The target is a bacterial four helix bundle protein.

Target sequence: MGKFQDLKVWQRAKNLAVYIYRITGKGEFSKDYSLKDQIRKAAVSIPSNIAEGNDLSTNKQAVNYFYIARGSSAEVLTQAIISLEINYIGQDVYDHIENECSAISGMLNRLIGVRSKKITG

Starting binder sequence: DELSDEEFEKLAKAIAKELGIKDPDDFEEYVVEKADSDEDMEKVTKEFVKKNPPSPEFRKKFGLD

Folding the sequences together gives this model.
Amino acid sequence: MGKFQDLKVWQRAKNLAVYIYRITGKGEFSKDYSLKDQIRKAAVSIPSNIAEGNDLSTNKQAVNYFYIARGSSAEVLTQAIISLEINYIGQDVYDHIENECSAISGMLNRLIGVRSKKITG
Amino acid sequence: DELSDEEFEKLAKAIAKELGIKDPDDFEEYVVEKADSDEDMEKVTKEFVKKNPPSPEFRKKFGLD
């Protein structure tokens, strides 16, 4: 078992990915294979890149993976905004996704910061 | 946010110096890894200080008591 599972931002990102799978498996969202596939891939990419950066990489490579994870968080948020506006999800579902994406991106910025100092120091 | 980052970095350096931690970036990284939000970082720091107590005077000075 890698240490990435103890990382709080990874746990939070993993839970978001599971949540995305559950909500996209129901109703009109489940019938739009294109958007469903895109948001699911973006959601899974977040914890996958966090894990890769944390356990398997130098500090320089870790920062790169954390940037990729942050980008995937922005993709999930974008696709959640779209999903809300086309009435695939309600406001309460959107609010949860937005809150989780915001928190995950904030903690990724912190990880990028601390790891970047170790590259130059 | 920039002010929050700078304030935390100063605290981490002070804690590292007080407890003999050579690299304050190692302490900062520990806290970031254990927190799931900026708000939670303070809690994680206080829990660490409780388990690894510096002097009571230090804890009072930095609001860690």
């Amino acid at each position: 078992m890698g240490k990435f599972q103890d990382l709080k931002v990874w746990q939070r990102a993993k839970n978001l990915a599971v949540y995305i799978y559950r909500i996209t498996g129901k109703g009109e969202f489940s019938k739009d294979y294109s958007l469903k596939d895109q948001i699911r891939k973006a959601a899974v990419s977040i914890p996958s890149n966090i894990a890769e950066g944390n356990d398997l990489s130098t500090n320089k490579q870790a920062v790169n993976y954390f940037y990729i994870a942050r980008g995937s968080s922005a993709e999930v948020l974008t696709q959640a905004i779209i999903s809300l506006e086309i009435n695939y999800i309600g406001q309460d579902v959107y609010d949860h996704i937005e809150n989780e994406c915001s928190a995950i991106s904030g903690m990724l910025n912190r990880l990028i910061g601390v790891r970047s100092k170790k590259i130059t120091g | 946010d920039e002010l929050s980052d700078e304030e935390f970095e100063k605290l981490a350096k002070a804690i590292a110096k007080e407890l003999g931690i050579k690299d304050p970036d190692d302490f900062e990284e520990y806290v970031v890894e254990k927190a799931d939000s900026d708000e939670d970082m303070e809690k994680v720091t206080k829990e660490f200080v409780k388990k690894n107590p510096p002097s009571p005077e230090f804890r009072k000075k930095f609001g860690l008591d």

All structures and effects described here are computed predictions, and no binding was measured.

## Mutant 1

The binder mutations are D5Q in helix 1, D26W and V32D in helix 2, and A35L in a loop. The starting design, which is the first parent sequence, has no reliable placement on the target, so the old residues have no known partners. Predicted binding is weaker. The mutant's placement is also uncertain, leaving no contacts to explain the loss.

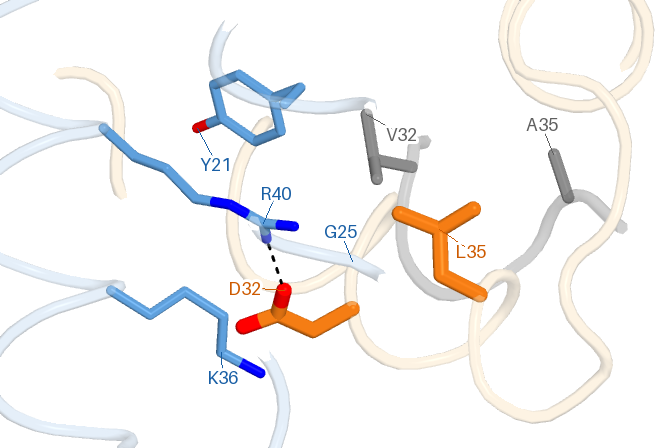
V32D and A35L with target Y21, G25, K36 and R40, the old binder overlaid on the new pose (old side chains gray, new ones orange, target residues blue). Dashes in these pictures mark polar contacts in a single prediction; only those that persist from model to model count as bonds in the text.

## Mutant 2

D5E and F8I in helix 1 accompany V32A in helix 2 and D38L in helix 3, all at positions with undefined contacts. The result is weaker predicted binding, again without a dependable pose. Smaller side chains at 8 and 32 might loosen the binder's own packing, but neither mutation is isolated.

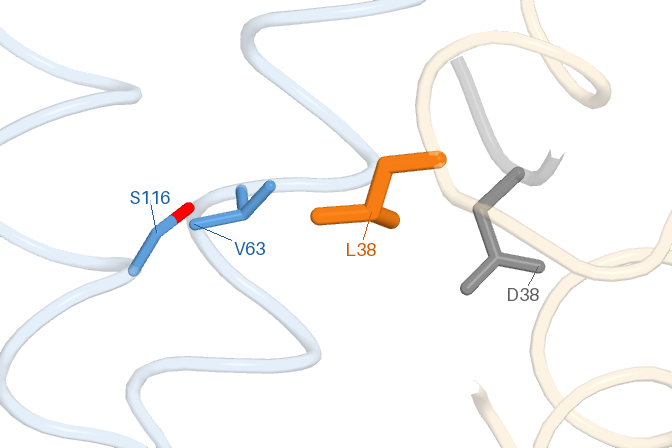
D38L with target V63 and S116, the old binder overlaid on the new pose.

## Mutant 3

E33A trims a helix 2 glutamate, with no established partner, to a methyl group. Predicted binding is essentially unchanged. The binder remains unplaced, and its acidic group here seems to contribute little at this stage.

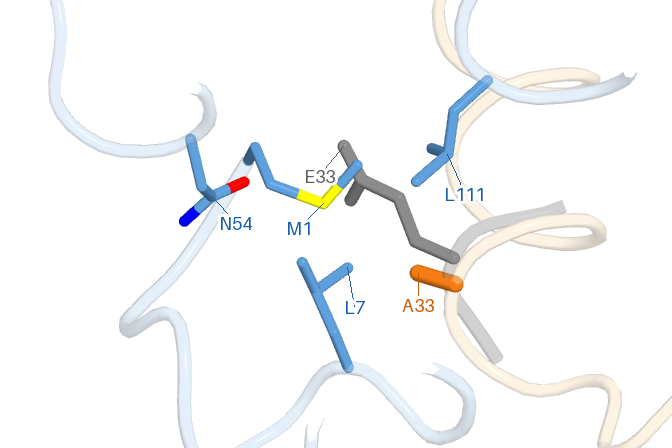
E33A with target M1, L7, N54 and L111.

## Mutant 4

E33F replaces the same glutamate with an aromatic ring. This weakens predicted binding, and no trustworthy pose emerges. Since alanine is tolerated, the added hydrophobic bulk is a likelier cause than the missing charge.

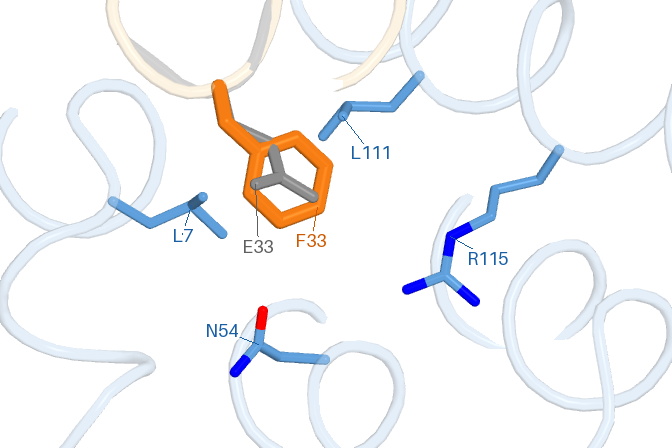
E33F with target L7, N54, L111 and R115.

## Mutant 5

E9F puts a ring on helix 1, while V32A shortens a side chain on helix 2. Neither old residue has an assignable contact. Predicted binding falls below that of the parent sequence. With the pose still unresolved, either mutation could be responsible.

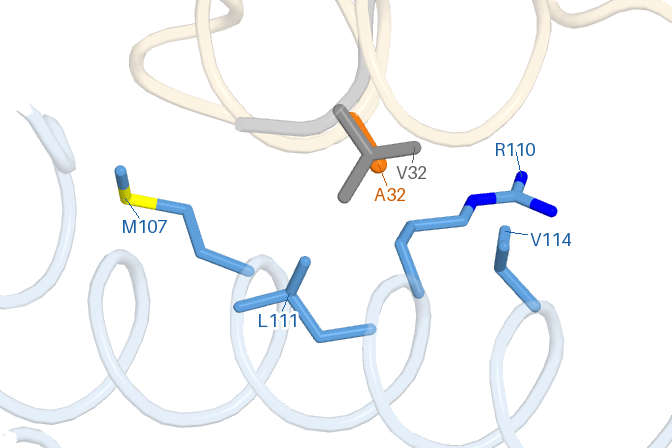
V32A with target M107, R110, L111 and V114.

## Mutant 6

D5W in helix 1 and D36K in a loop exchange aspartates of unknown role for a large aromatic and a positive residue. The mutant is predicted to bind more weakly. Its position on the target is too uncertain to suggest why.

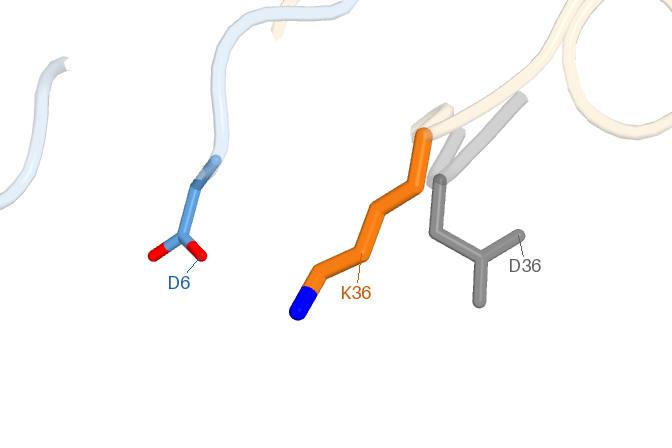
D36K with target D6, the old binder overlaid on the new pose.

## Mutant 7

D38A removes a charge from helix 3, and P54V replaces a rigid loop proline. Their contacts in the parent sequence are undetermined. Predicted binding stays about level, and the binder still finds no definite site.

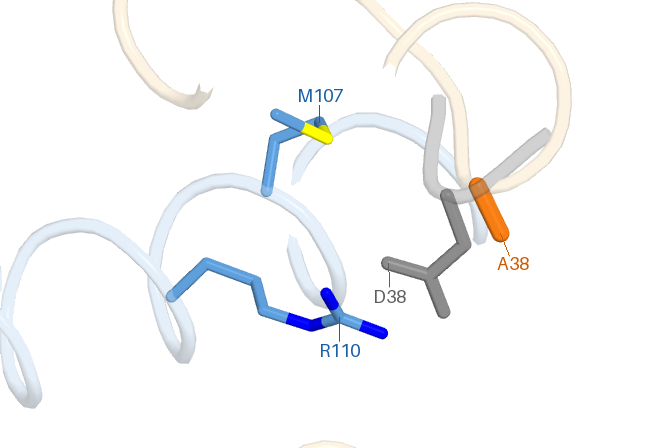
D38A with target M107 and R110.

## Mutant 8

E33L substitutes a branched hydrocarbon for the helix 2 glutamate, whose partners remain unknown. Predicted binding is weaker. There is no reliable pose to inspect, but the agreement with phenylalanine suggests that large nonpolar groups suit this position poorly.

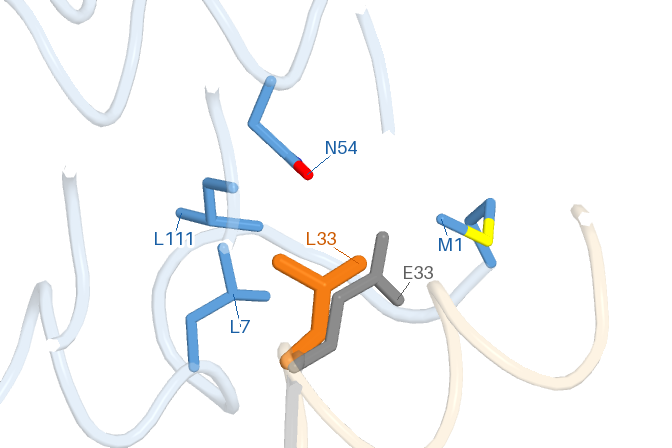
E33L with target M1, L7, N54 and L111.

## Mutant 9

S4K and A35R add positive charges to loops, while D26E and E29G alter helix 2. None of the old residues has a defined target contact. Together the mutations weaken predicted binding, and the pose stays ambiguous. Glycine tends to destabilize helices, which is one possible cause among several.

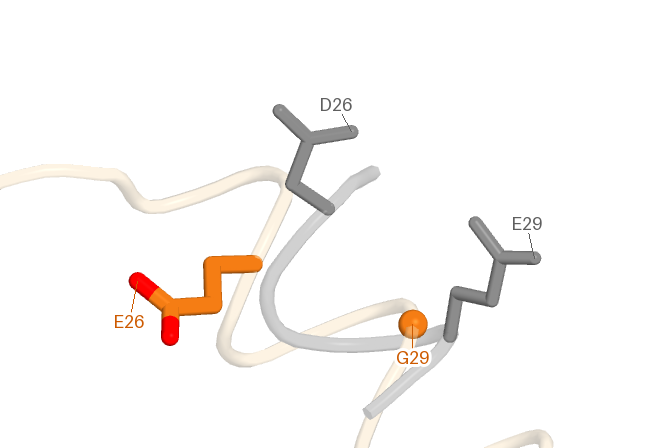
E29G and D26E, the old binder overlaid on the new pose, with no target residue near enough to draw.

## Mutant 10

D25Y and K34R both lie in helix 2, at positions with no known partners. Predicted binding is much stronger, and this mutant becomes the parent sequence.

The binder now takes a definite position. Its Y25 rests against target K117 and K118, while its R34 only grazes target K8. A lysine has a long hydrocarbon stem beneath its charged tip, and an aromatic ring can cover that stem as a short aspartate cannot. The contacts point toward Y25 as the larger contributor, although the two mutations are not separated.

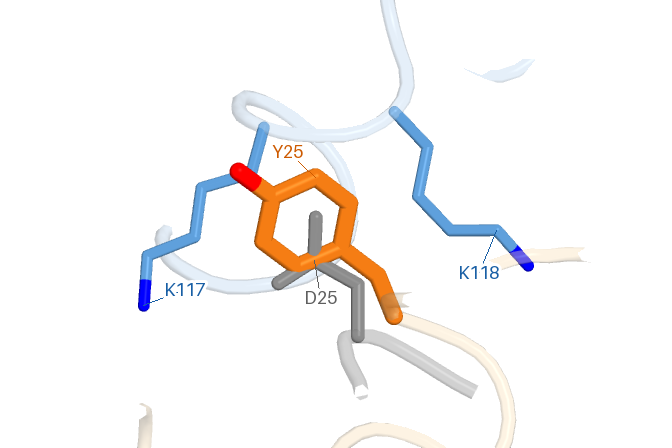
D25Y with target K117 and K118.

## Mutant 11

E33Q removes a charge while preserving shape. In the new parent sequence, E33 lies against target L7, and its backbone hydrogen-bonds to the backbone of target K8. Predicted binding scarcely moves. Q33 keeps both interactions, probably because neither needs a negative charge. The glutamate is retained.

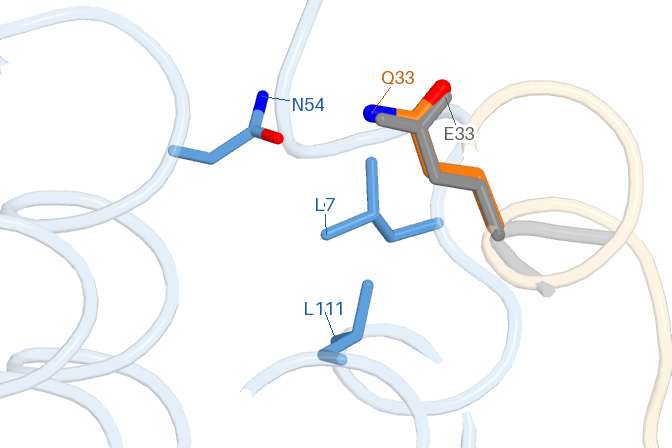
E33Q with target L7, N54 and L111.

## Mutant 12

F8I changes a helix 1 residue that has no consistent contact with the target. D36E lengthens a loop residue that brushes target K8, R12, M107 and R110. The pair gives weaker predicted binding.

E36 nevertheless settles against target K8 and M107 and forms a salt bridge with R12, while I8 makes no lasting contact. These contacts do not explain the loss. The phenylalanine may support the binder's own fold, but that remains an inference.

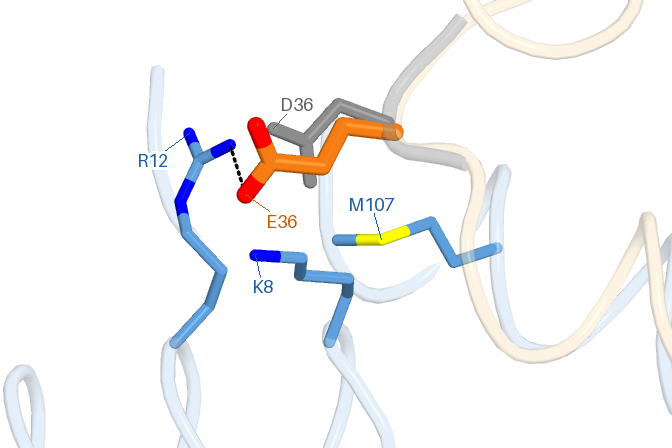
D36E with target K8, R12 and M107.

## Mutant 13

D23W places tryptophan in the loop before helix 2, where aspartate makes only a glancing contact with target K118. Predicted binding is far weaker, and the defined pose disappears. So light a contact hardly accounts for this. Aspartate just before a helix often caps and stabilizes it, so the substitution may disturb the segment carrying Y25.

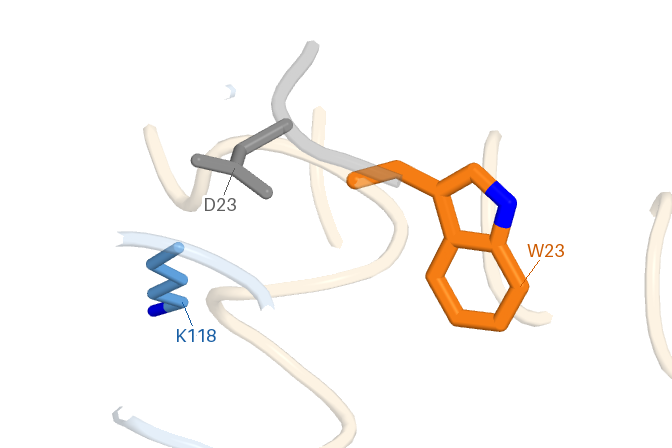
D23W with target K118.

## Mutant 14

E29D shortens a helix 2 residue that touches target V114 and forms salt bridges with R115 and K118. D38P replaces a helix 3 residue that pairs with target R110. There is no appreciable change in predicted binding, and the parent sequence stands.

D29 keeps the old interactions and also lies against target R115 and K118. P38 trades its salt bridge for contact with target G106 and M107. Elsewhere, binder D5 pairs with target R110, binder E33 pairs with target R115, and binder V32 reaches target M107. Gains and losses apparently balance.

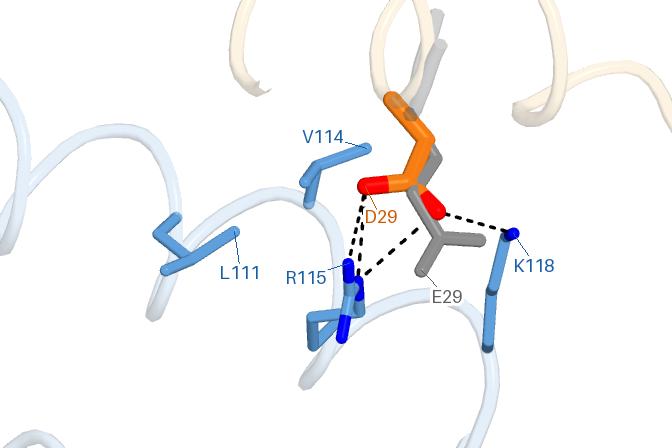
E29D with target L111, V114, R115 and K118.

## Mutant 15

K13L in helix 1 is combined with E29D, D36E and D38P. In the parent sequence, K13 has no regular target partner and D36 skims target K8, R12, M107 and R110. Binder E29 meets target V114, R115 and K118, and binder D38 pairs with target R110. Predicted binding is stronger, and all four mutations are carried forward.

D29 preserves its salt bridges, P38 sits against target G106 and M107, and binder E33 gains a salt bridge with target R115. E36 leans on target K8 and makes a hydrogen bond involving the backbone with R12. L13 forms no persistent contact.

Because E29D and D38P were neutral together, the gain probably depends on adding K13L, D36E or both. Leucine could stabilize the binder, and glutamate has greater reach, though D36E did not improve mutant 12 alongside F8I.

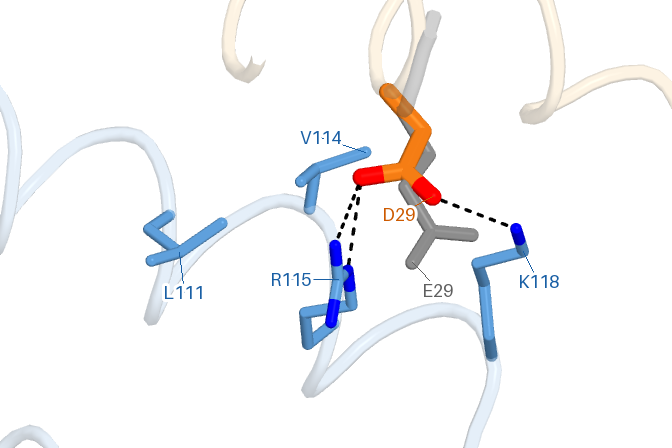
E29D with target L111, V114, R115 and K118.

## Mutant 16

E33Y replaces a glutamate that now has a salt bridge with target R115, besides its L7 contact and backbone bond to K8. Predicted binding weakens, so the mutation is dropped.

Y33 keeps the L7 and K8 interactions, touches target D6 and hydrogen-bonds to the backbone of target K3. Binder L3 also gains a backbone hydrogen bond with target R110. However, the R115 salt bridge is gone, and binder D29 no longer nestles against that arginine. Given the earlier results with phenylalanine and leucine, bulk probably matters as well as charge.

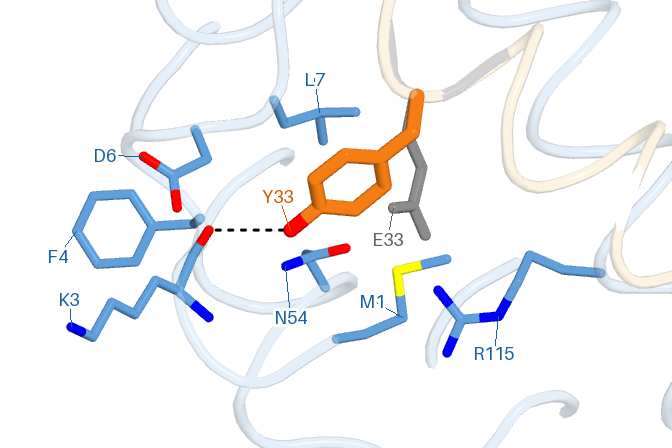
E33Y with nearby target residues, including K3, D6, L7 and R115.

## Mutant 17

V32L enlarges a helix 2 residue that contacts target M107, R110, L111 and V114. E36D shortens the loop residue engaging target K8 and R12. Predicted binding is comparable to that of the parent sequence, which is kept.

L32 retains those contacts except M107. D36 now touches that methionine and forms a salt bridge with target R12. This region seems to accept modest size changes that preserve chemistry, although opposing effects could cancel.

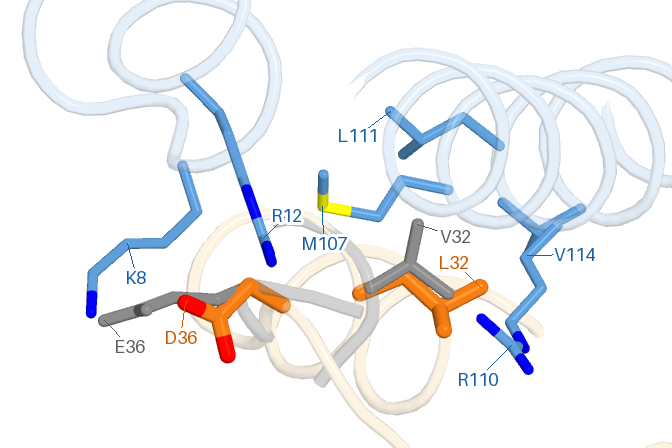
V32L and E36D with target K8, R12, M107, R110, L111 and V114.

## Mutant 18

Y25D restores the original aspartate in place of the ring against target K117 and K118. E33M replaces the glutamate that engages target L7, K8 and R115. Predicted binding drops sharply, and the binder can no longer be placed reliably.

R34 is still present, so it cannot hold the pose in this mutant. The result fits an anchoring role for Y25, but methionine at 33 may share the blame.

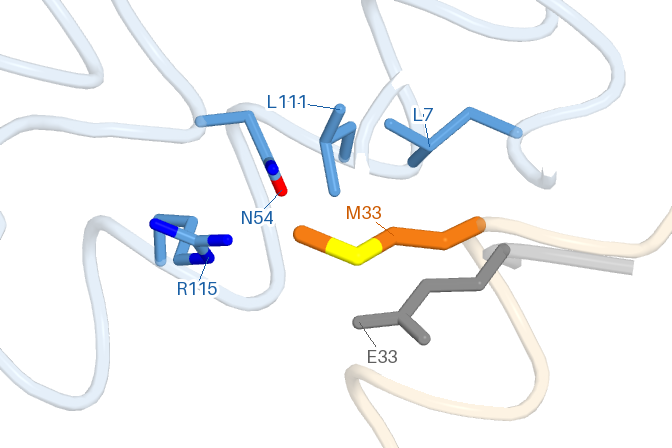
E33M with target L7, N54, L111 and R115.

## Mutant 19

D5Y replaces a helix 1 aspartate that lies against target R110 and forms a salt bridge with it. The mutant has stronger predicted binding and becomes the parent sequence.

Y5 remains against R110 without the salt bridge, and binder E9 loses some close contact with target K117. A ring can stack on arginine's flat, charged end, which may be worth more than an exposed ion pair. The weaker mutants carrying glutamine, glutamate or tryptophan here had other mutations and no settled pose, so they do not test this idea.

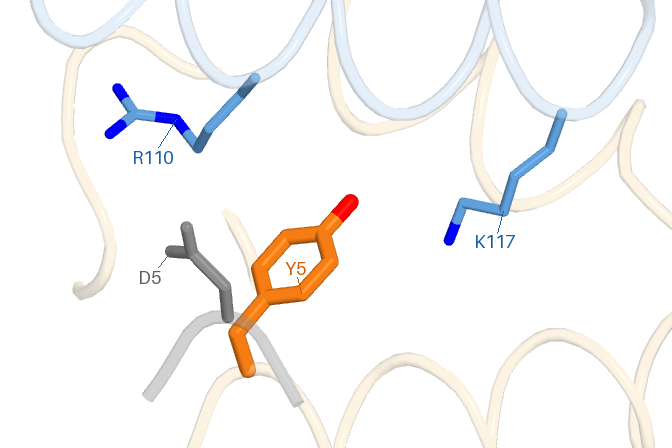
D5Y with target R110 and K117.

## What the target favors

Mutant 19 is the best design overall, carrying D5Y, K13L, D25Y, E29D, K34R, D36E and D38P. Its modelled interface is confident, and its predicted binding is much stronger than the starting design's.

Final binder sequence: DELSYEEFEKLALAIAKELGIKDPYDFEDYVVERAESPEDMEKVTKEFVKKNPPSPEFRKKFGLD

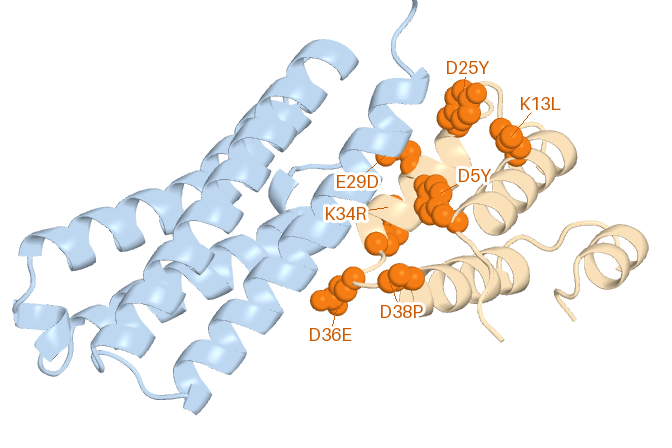
The final complex, with the target pale blue, the binder pale orange and side chains that differ from the start as orange spheres.

The predictions favor a binder that covers a small hydrophobic patch and complements the positive residues around it. Helix 2 carries most of the interface. At binder position 32, valine or perhaps leucine fits against target L111, V114 and R110. Tyrosine suits position 25, against target K117 and K118, and position 5, against target R110.

Acidic side chains supply the surrounding salt bridges. Binder E9 and E28 pair with target K117, D26 with K118, D29 with R115 and K118, E33 with R115, and E36 with R12. Positions 29 and 36 appear to accept either acid. Position 33 also contacts target L7 and bonds to K8 through its backbone, and it tolerated glutamine before its salt bridge formed.

The predictions argue against aromatic or large nonpolar residues at binder position 33 and against tryptophan at 23. Less certainly, because those mutations came in pairs, they also argue against giving up Y25 or F8.